# Ranked antibody Fv variants against a NUDIX hydrolase

The target was a NUDIX hydrolase from Actinomycetes.

Target sequence: MPKAAIMVVLDGLGNVLMMWRHRFIIDRWVWELPGGYVDPDEDPAITAAREVEEETGWRPRDVRPLGSFQPSVGTTDAENLLYVAMGADHIGDPVDINEAERVRWIPLASVRDRMARGEIVGAASQVALLHVLAYPPT

Starting Fv, numbered sequentially along each chain: VH: QITLKESGPTLVKPTQTLTLTCTFSGFSLSTTGVGVSWIRQPPGKALEWLASIWSDGKKDNNPSLKSRLTVTKDTSKNQVVLTMTNMDPVDTATYYCARLLNPNSITDMFDVWGQGTLVTVSS VL: DIQMTQSPSSLSTSVGDRVTITCRASQGVFNFFAWYQQKPGKAPKLLIYAANTLQSGVASRFSGSGSGTDFTFTISSLQPEDVATYFCQQDDSFSYTFGQGTKLEIK

A model of the two together, with the target as the first chain:
């Protein structure tokens, strides 16, 4: 399986960039971090930054590795690579036009409540956000 | 110089379909982070959001009413149209359209509103 | 759905007085919050967005504060033209709900 790269983009004001999208399998609207599959022969940090810009219209700055995890280590080799960015620039509309997605800066302080309310359900989003909450980047 | 104006019937019978048009000027639905929303206010009651349509064509509906609502736009005419089916006397309200903004992915706001049109649903 | 509870439902006070109106959300909406003014027979007018940011062209006597569930709207010195109904609105997760409003009158 190709690796996935996911990014926690922080604005330095206590907020994280997230996408509001519908997941048809679970029939729910949820907040997700931007990211995508790593292209062959590309640095995963570059892939993550490009995916953020294409999906959200924001270009991340100061990208650093955050960690990695395996969501289904007992059944699938599908490593998720996690990154954090310390700032972003608004470039314009998202280029990757996936249906009905919204982009918003979400207070990090809201993230645990949103998980408890079922608004953040994806494993990569939860792991990356909880990592940043437990180990705030400097 | 931004204006919005609601037009359509002011009297509708129960079970009929209401069609309202919002005609606006001073802005375009071709602009990123811009939309138009429909909000109604029953006499003496709170405002209720009905539906929104954004410049990129994305739509949102109030979940409690979504089976009855359709919103469409005509960017070249600066118009947004609301259709609401199966009208009932409880739907009697002043209907507003408003400009919806989210230019920097921070918060949504209804920054400019039309004057509203009273729609009465009565036999 | 997020319920918005305003207090008081009506208020009568004198020109020059400080006016305070509160709004409580049934769950945390953080700073996804706005205040509107509606004069009789007129459309609502946006006063404050993002909980505490004054809309362009709005007088500086108006202010907002709060985050999470508890929000406050203040008029520092009431003017005759401020007679109106004031209401709050949350915009968390793209589902907009409004308070029922506070009618403000001058004695």
């Amino acid at each position: 399986m190709p690796k996935a790269a996911i990014m926690v983009v922080l604005d330095g004001l206590g907020n994280v960039l997230m996408m509001w999208r519908h997941r048809f399998i679970i029939d729910r609207w949820v907040w997700e971090l931007p990211g995508g599959y790593v292209d062959p022969d590309e640095d995963p940090a570059i892939t993550a930054a490009r995916e953020v810009e294409e999906e959200t219209g924001w270009r991340p700055r100061d990208v650093r590795p955050l960690g990695s995890f395996q969501p289904s280590v007992g059944t699938t080799d599908a490593e998720n690579l996690l990154y954090v960015a310390m700032g972003a620039d608004h470039i314009g509309d998202p280029v990757d036009i996936n249906e009905a997605e919204r982009v918003r800066w979400i207070p990090l302080a809201s993230v645990r409540d949103r998980m408890a309310r079922g608004e953040i359900v994806g494993a990569a989003s939860q792991v990356a956000l909880l990592h940043v909450l437990a180990y705030p980047p400097t | 110089q931004i204006t919005l104006k609601e037009s359509g019937p002011t009297l509708v019978k129960p079970t009929q379909t209401l069609t309202l048009t919002c005609t606006f000027s001073g802005f375009s639905l071709s602009t990123t982070g811009v939309g138009v929303s429909w909000i109604r206010q029953p006499p003496g009651k709170a405002l209720e959001w009905l539906a929104s349509i954004w410049s990129d064509g994305k739509k949102d509906n109030n979940p409690s009413l979504k089976s009855r609502l359709t919103v469409t736009k005509d960017t070249s005419k600066n118009q947004v149209v609301l259709t609401m089916t199966n009208m009932d006397p409880v739907d009697t309200a002043t209907y507003y359209c408003a400009r919806l903004l989210n230019p920097n992915s921070i918060t949504d706001m209804f920054d400019v509103w039309g004057q509203g049109t009273l729609v009465t649903v009565s036999s | 759905d997020i319920q918005m509870t305003q207090s008081p439902s009506s208020l009568s006070t004198s020109v020059g007085d400080r006016v305070t109106i509160t709004c409580r959300a049934s769950q945390g909406v953080f700073n996804f919050f706005a205040w509107y003014q509606q004069k009789p027979g007129k459309a609502p007018k946006l006063l404050i967005y993002a909980a505490n940011t004054l809309q362009s062209g709005v007088a500086s006597r108006f202010s907002g504060s709060g985050s999470g569930t508890d929000f406050t709207f203040t008029i520092s010195s009431l003017q005759p033209e401020d007679v109106a109904t004031y209401f709050c609105q949350q915009d968390d997760s793209f589902s907009y709900t409004f308070g029922q409003g506070t009618k403000l009158e001058i004695k």

All structures and binding effects described here were predicted by computation, and none was measured experimentally.

## CDR-H2, CDR-H3 and CDR-L3

Step 1 combined H:D60E, H:S105G, L:D92S and L:S93I (H: and L: mark the heavy and light chains; target residues have no prefix). The variant was expected to be a far weaker binder than its parent, the starting Fv. In the parent, H:Asp60 formed a salt bridge with Arg102, L:Asp92 paired with Arg114 and Arg117, H:Ser105 hydrogen-bonded to Trp58, and L:Ser93 lay against Trp20. The variant could not be placed reliably, so its contacts were unknown.

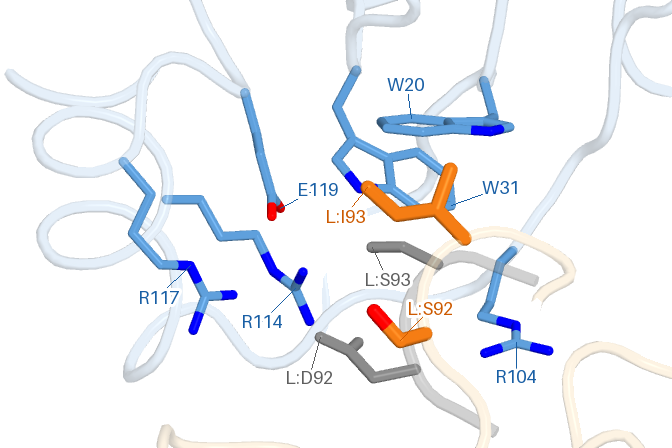
L:S93I and L:D92S overlaid on the parent's pose near Trp20, Trp31, Arg114 and Arg117, with old side chains gray, new ones orange and target residues blue. Only one of the repeated predictions is pictured each time, with dashes for its possible hydrogen bonds; only those that persist from model to model count as bonds in the text.

In step 2, H:S105G alone was expected to give a weaker binder. Glycine kept the backbone hydrogen bond with Trp105 but lost serine's hydrogen bond to Trp58 and its packing against Trp58 and Val103, suggesting that the side chain mattered.

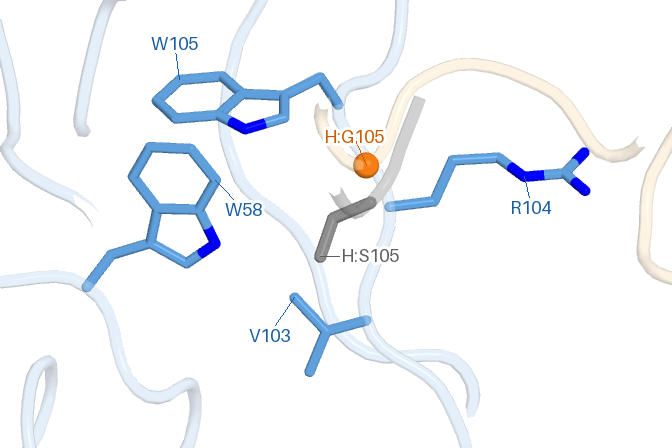
H:S105G with target Trp58, Val103, Arg104 and Trp105.

Step 3 introduced H:K59Y, H:D60V, H:N104D and H:S105Q, and predicted binding was about unchanged. Valine gave up the Arg102 salt bridge, while H:Tyr59 and H:Asp104 remained peripheral. Glutamine preserved the hydrogen bonds to Trp58 and Trp105. The bridge therefore seemed dispensable, although the substitutions could have offset one another.

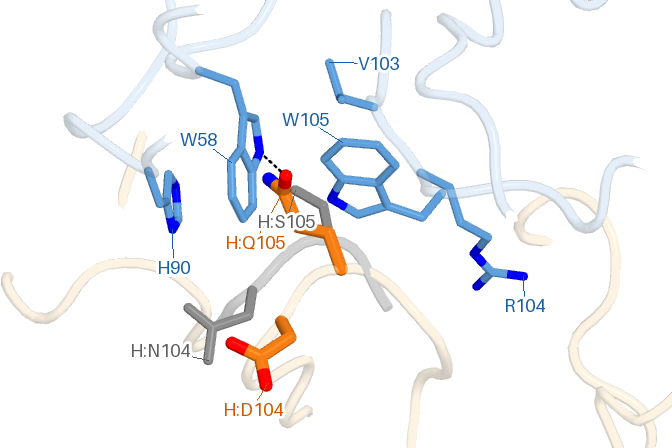
H:S105Q and H:N104D with target Trp58, His90, Val103 and Trp105.

A weaker binder was expected from H:N102F in step 4. Asparagine had only grazed Val103 and Arg104, whereas phenylalanine rested against Arg104. This added contact did not explain the decline.

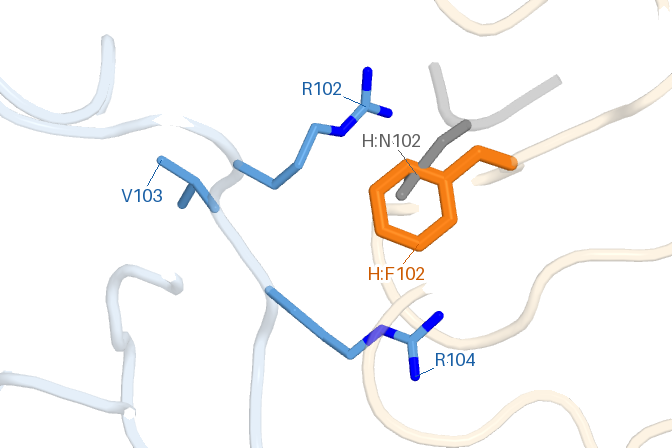
H:N102F with target Arg102, Val103 and Arg104.

Step 5, H:D60W, was expected to give a far stronger binder, which became the parent sequence. The Arg102 salt bridge gave way to packing against Trp29 and Glu101. Elsewhere, the H:Ile106 backbone gained a hydrogen bond to Arg104, and L:Ser93 lost contact with Trp20. Burying a broad indole ring may have been worth more than the ion pair.

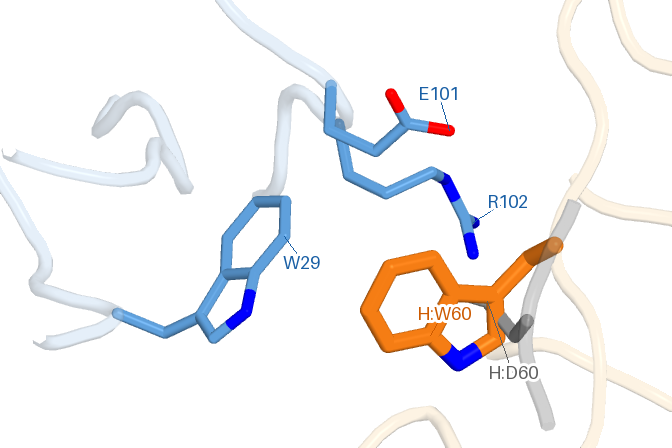
H:D60W with target Trp29, Glu101 and Arg102.

## The aromatic contacts and CDR-L1

With H:S105Y, L:N31L, L:F32D and L:F94W, the step 6 variant was expected to be a much weaker binder. No dependable complex emerged. The substitutions put a bulky ring at the Trp58 site, replaced the phenylalanine lying against Arg104 and Pro107, and enlarged the ring set among Trp20, Trp31, Arg102 and Arg104. L:Asn31 had only skimmed Pro107. No single cause could be isolated.

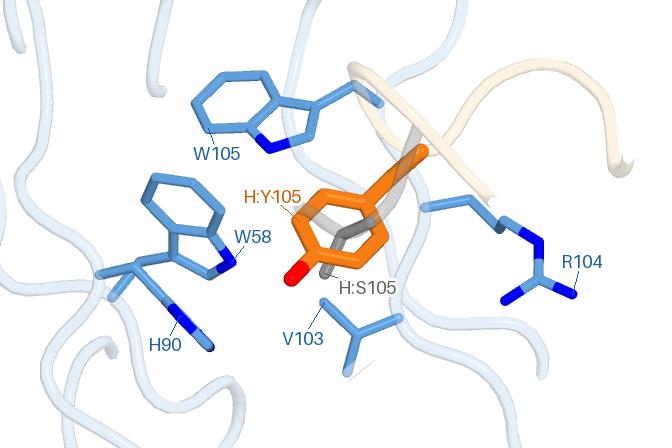
H:S105Y with target Trp58, His90, Val103 and Trp105.

H:W54P, in step 7, left expected binding about the same. Proline scarcely reached Arg102, against which tryptophan had rested. H:Trp60 shifted from Trp29 to Arg102, possibly compensating. H:Lys58 and H:Ile106 lost hydrogen bonds to Ala100 and Arg104, respectively, while L:Ser93 gained one to Trp20.

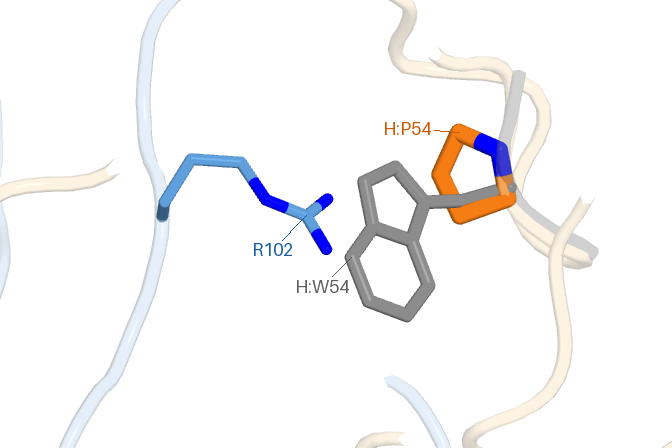
H:W54P with target Arg102.

Step 8 tested L:Q27W, which was expected to yield a weaker binder. Glutamine had lain at the fringe of Arg117 and Glu119. Tryptophan settled against Arg117, and L:Ser93 regained contact with Trp20, so the contacts offered no clear reason for the loss.

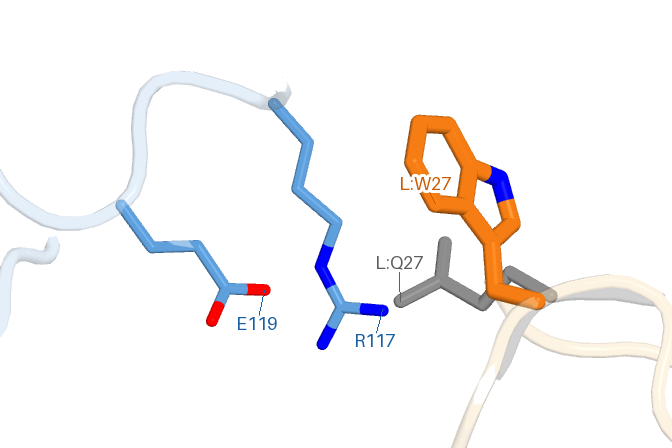
L:Q27W with target Arg117 and Glu119.

## The heavy-chain loops facing Trp58, Arg102 and Trp105

Step 9 brought together H:T32Q, H:N104R, H:S105K and L:Y96D, and a far weaker binder was expected. Lysine lost serine's hydrogen bonds to Trp58 and Trp105, a plausible but unisolated cause. H:Arg104 still touched Trp58, and H:Gln32 reached Asp93 as well as Gly92. L:Asp96 lost a marginal contact with Arg102. The H:Pro103 bond to His90 and the L:Phe30 contact with Arg114 also disappeared.

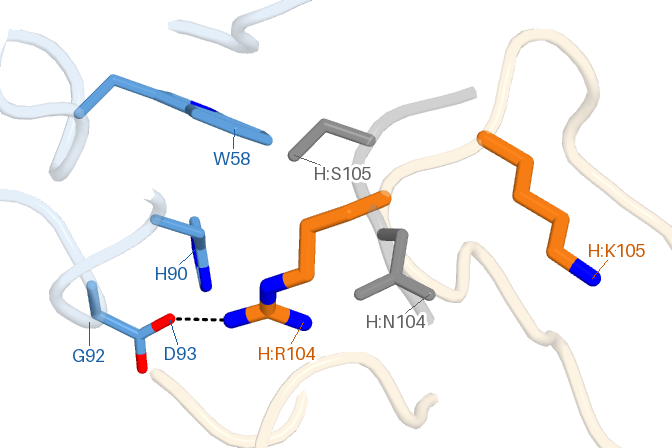
H:S105K and H:N104R, with the parent overlaid on the new pose, near target Trp58, His90, Gly92 and Asp93.

A comparable binder was expected from H:W54Y in step 10. Tyrosine lay against Arg102 as tryptophan had, and H:Trp60 again moved from Trp29 to Arg102. Together with the proline result, this suggested a tolerant position.

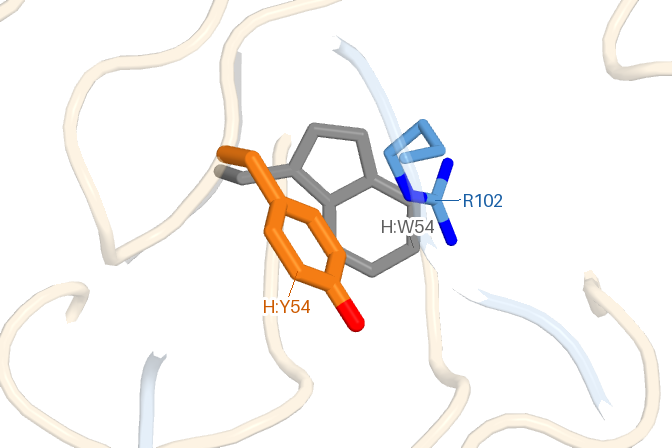
H:W54Y with target Arg102.

The step 11 variant, H:I106Y, was expected to be a stronger binder and became the parent sequence, retaining H:D60W. Isoleucine had offered only a backbone hydrogen bond to Arg104. Tyrosine kept it, packed against Asp11 and Trp105, and hydrogen-bonded to Asp11. A ring tipped with a hydroxyl probably suited this pairing of aromatic and acidic neighbors.

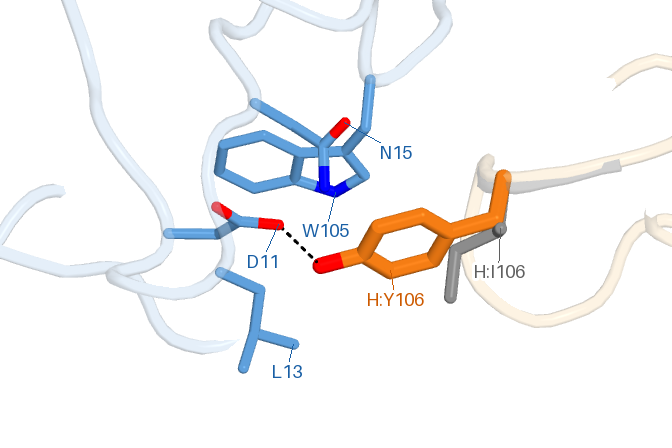
H:I106Y with target Asp11, Leu13, Asn15 and Trp105.

## The light-chain loops and H:Pro103

In step 12, L:D92S was expected to produce a far weaker binder. Aspartate had formed salt bridges with Arg114 and Arg117 on a target helix, and the serine variant had no reliably modelled binding position. Attraction to the arginines apparently outweighed repulsion from nearby Glu119. The same substitution may have contributed to the result of step 1.

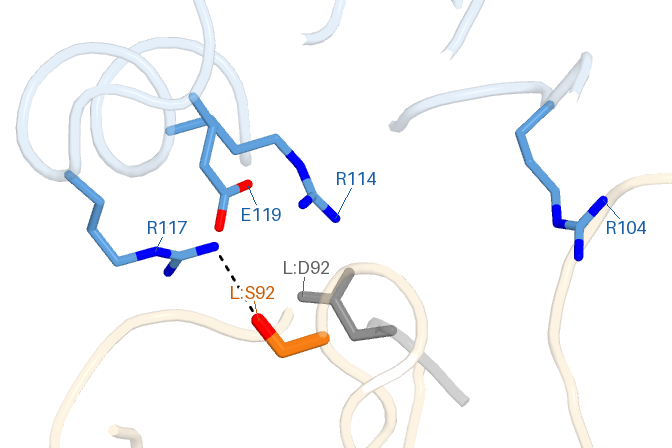
L:D92S with target Arg104, Arg114, Arg117 and Glu119.

Step 13, H:P103L, made little difference to predicted binding. Proline's backbone had hydrogen-bonded to His90, whereas leucine made no persistent contact, implying that this bond contributed little.

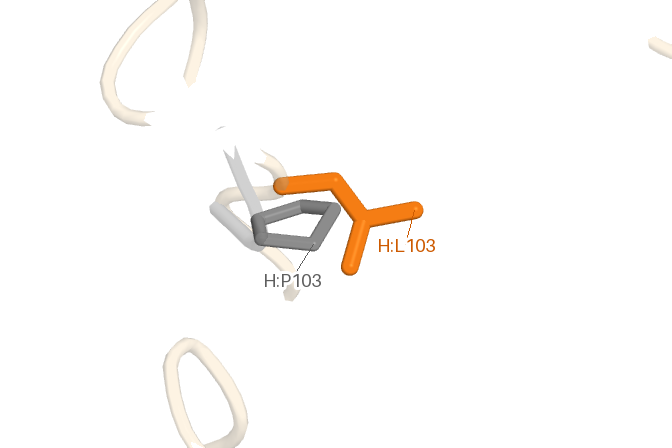
H:P103L, with no target residue near enough to be drawn.

A much weaker binder was expected from L:F30I in step 14. Phenylalanine had stretched along the helix across Ser110, Asp113, Arg114 and Arg117. Isoleucine reached only Pro107 and Ser110, and the L:Gly28 backbone lost its hydrogen bond to Arg117. The shorter, branched side chain seemed unable to cover the same surface.

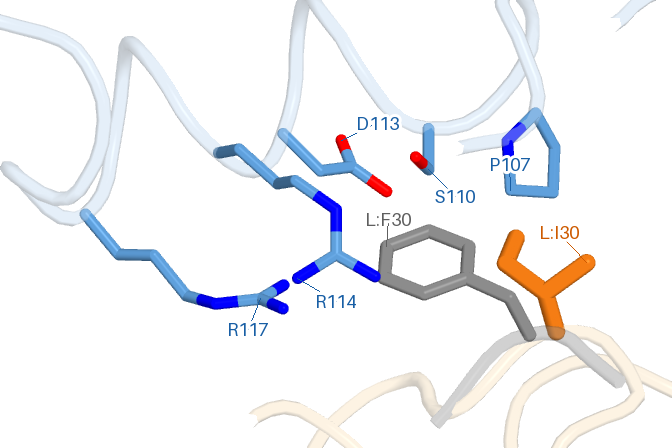
L:F30I with target Pro107, Ser110, Asp113, Arg114 and Arg117.

With L:F94K, the step 15 variant was expected to bind about as well as the parent sequence. Phenylalanine had nestled among Trp20, Trp31, Arg102 and Arg104. Lysine kept only Arg102 but added a salt bridge to Glu101, while the L:Asp91 and L:Asp92 backbones gained hydrogen bonds to Arg102. These polar gains may have balanced the lost packing, which extended to H:Trp54 against Arg102 and H:Trp60 against Trp29.

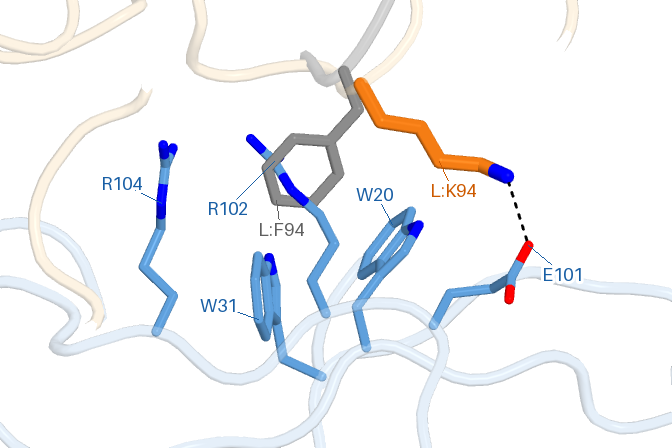
L:F94K with target Trp20, Trp31, Glu101, Arg102 and Arg104.

## CDR-H3 and the surrounding loops

Step 16 combined H:T32R, H:W60D, H:P103I and H:S105G, and the variant was expected to be a far weaker binder. H:Arg32 contacted His90 in place of Gly92 and Asp93, and H:Ile103 lost the backbone bond to His90. Aspartate restored the Arg102 bridge at the expense of tryptophan's packing, and glycine again left Trp58 and Val103 unengaged. Steps 2 and 5 pointed to these last two substitutions as likely contributors.

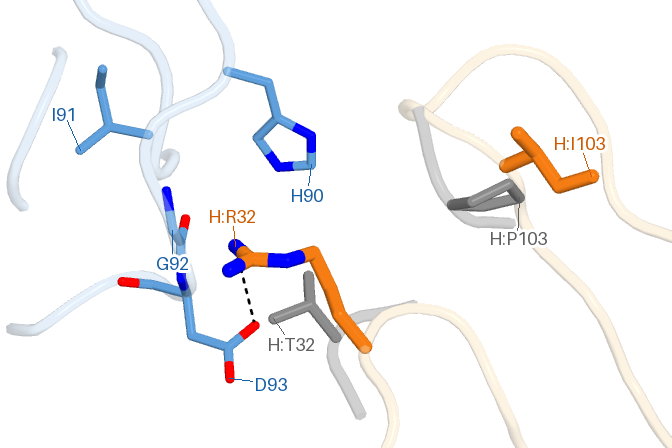
H:T32R and H:P103I with target His90, Ile91, Gly92 and Asp93.

Step 17 combined H:N102D, H:P103I, H:S105N and L:N31G; the variant was expected to be a stronger binder and was carried forward. H:Asp102 turned a glancing contact with Arg102 into a salt bridge. H:Asn105 kept the bonds to Trp58 and Trp105 and added one to the Val103 backbone. H:Ile103 and L:Gly31 made no lasting contact, and hydrogen bonds to His90, Ile97 and Arg104 were lost. The new polar contacts plausibly explained the gain, but no substitution was tested alone.

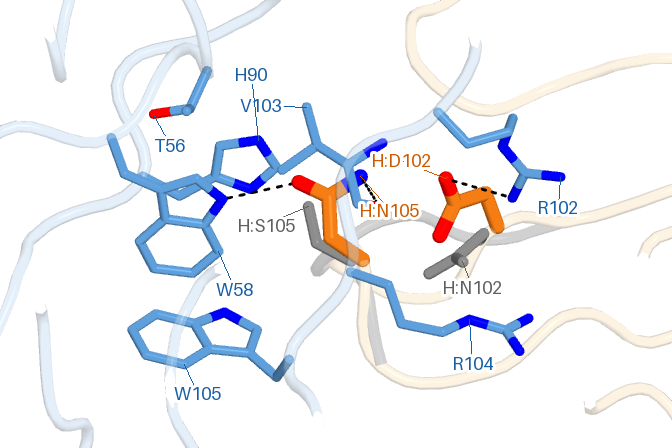
H:S105N and H:N102D with target Trp58, Arg102, Val103 and Trp105.

## The interface as a whole

The step 17 variant ranked highest and was expected to be a far stronger binder than the starting Fv. It carried H:D60W, H:N102D, H:P103I, H:S105N, H:I106Y and L:N31G, and its interface was predicted with confidence.

Final Fv: VH: QITLKESGPTLVKPTQTLTLTCTFSGFSLSTTGVGVSWIRQPPGKALEWLASIWSDGKKWNNPSLKSRLTVTKDTSKNQVVLTMTNMDPVDTATYYCARLLDINNYTDMFDVWGQGTLVTVSS VL: DIQMTQSPSSLSTSVGDRVTITCRASQGVFGFFAWYQQKPGKAPKLLIYAANTLQSGVASRFSGSGSGTDFTFTISSLQPEDVATYFCQQDDSFSYTFGQGTKLEIK

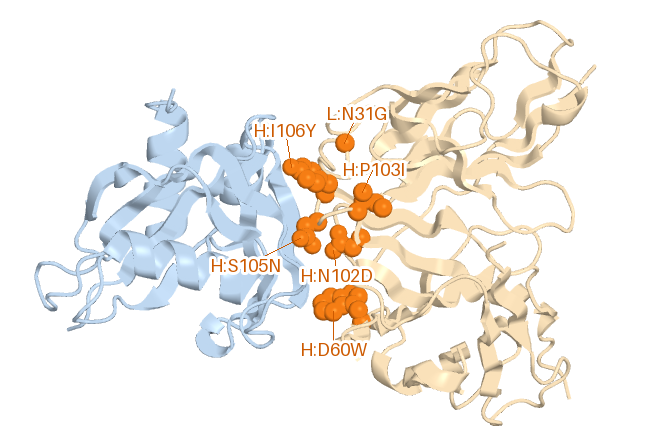
The final complex, with the target pale blue, the binder pale orange and side chains that differ from the start as orange spheres.

The predictions favored acidic side chains facing the target's arginines. The clearest case was L:Asp92 at Arg114 and Arg117. L:Asp91, H:Asp102 and H:Asp108 engaged the Arg102 and Arg104 patch, although none was tested individually. Aromatic residues were favored at specific sites: L:Phe30 along the helix, H:Trp60 beside Trp29 and Glu101, and H:Tyr106 against Asp11 and Trp105. At H:105, the better-ranked variants had a neutral polar side chain that hydrogen-bonded to Trp58 while the backbone paired with Trp105.

H:54, H:103 and L:94 tolerated the single substitutions tried. The predictions disfavored serine at L:92, isoleucine at L:30 and glycine at H:105, as well as combinations containing lysine or tyrosine at H:105. They also disfavored the aromatic residues tried at H:102 and L:27, where added contact came with weaker expected binding.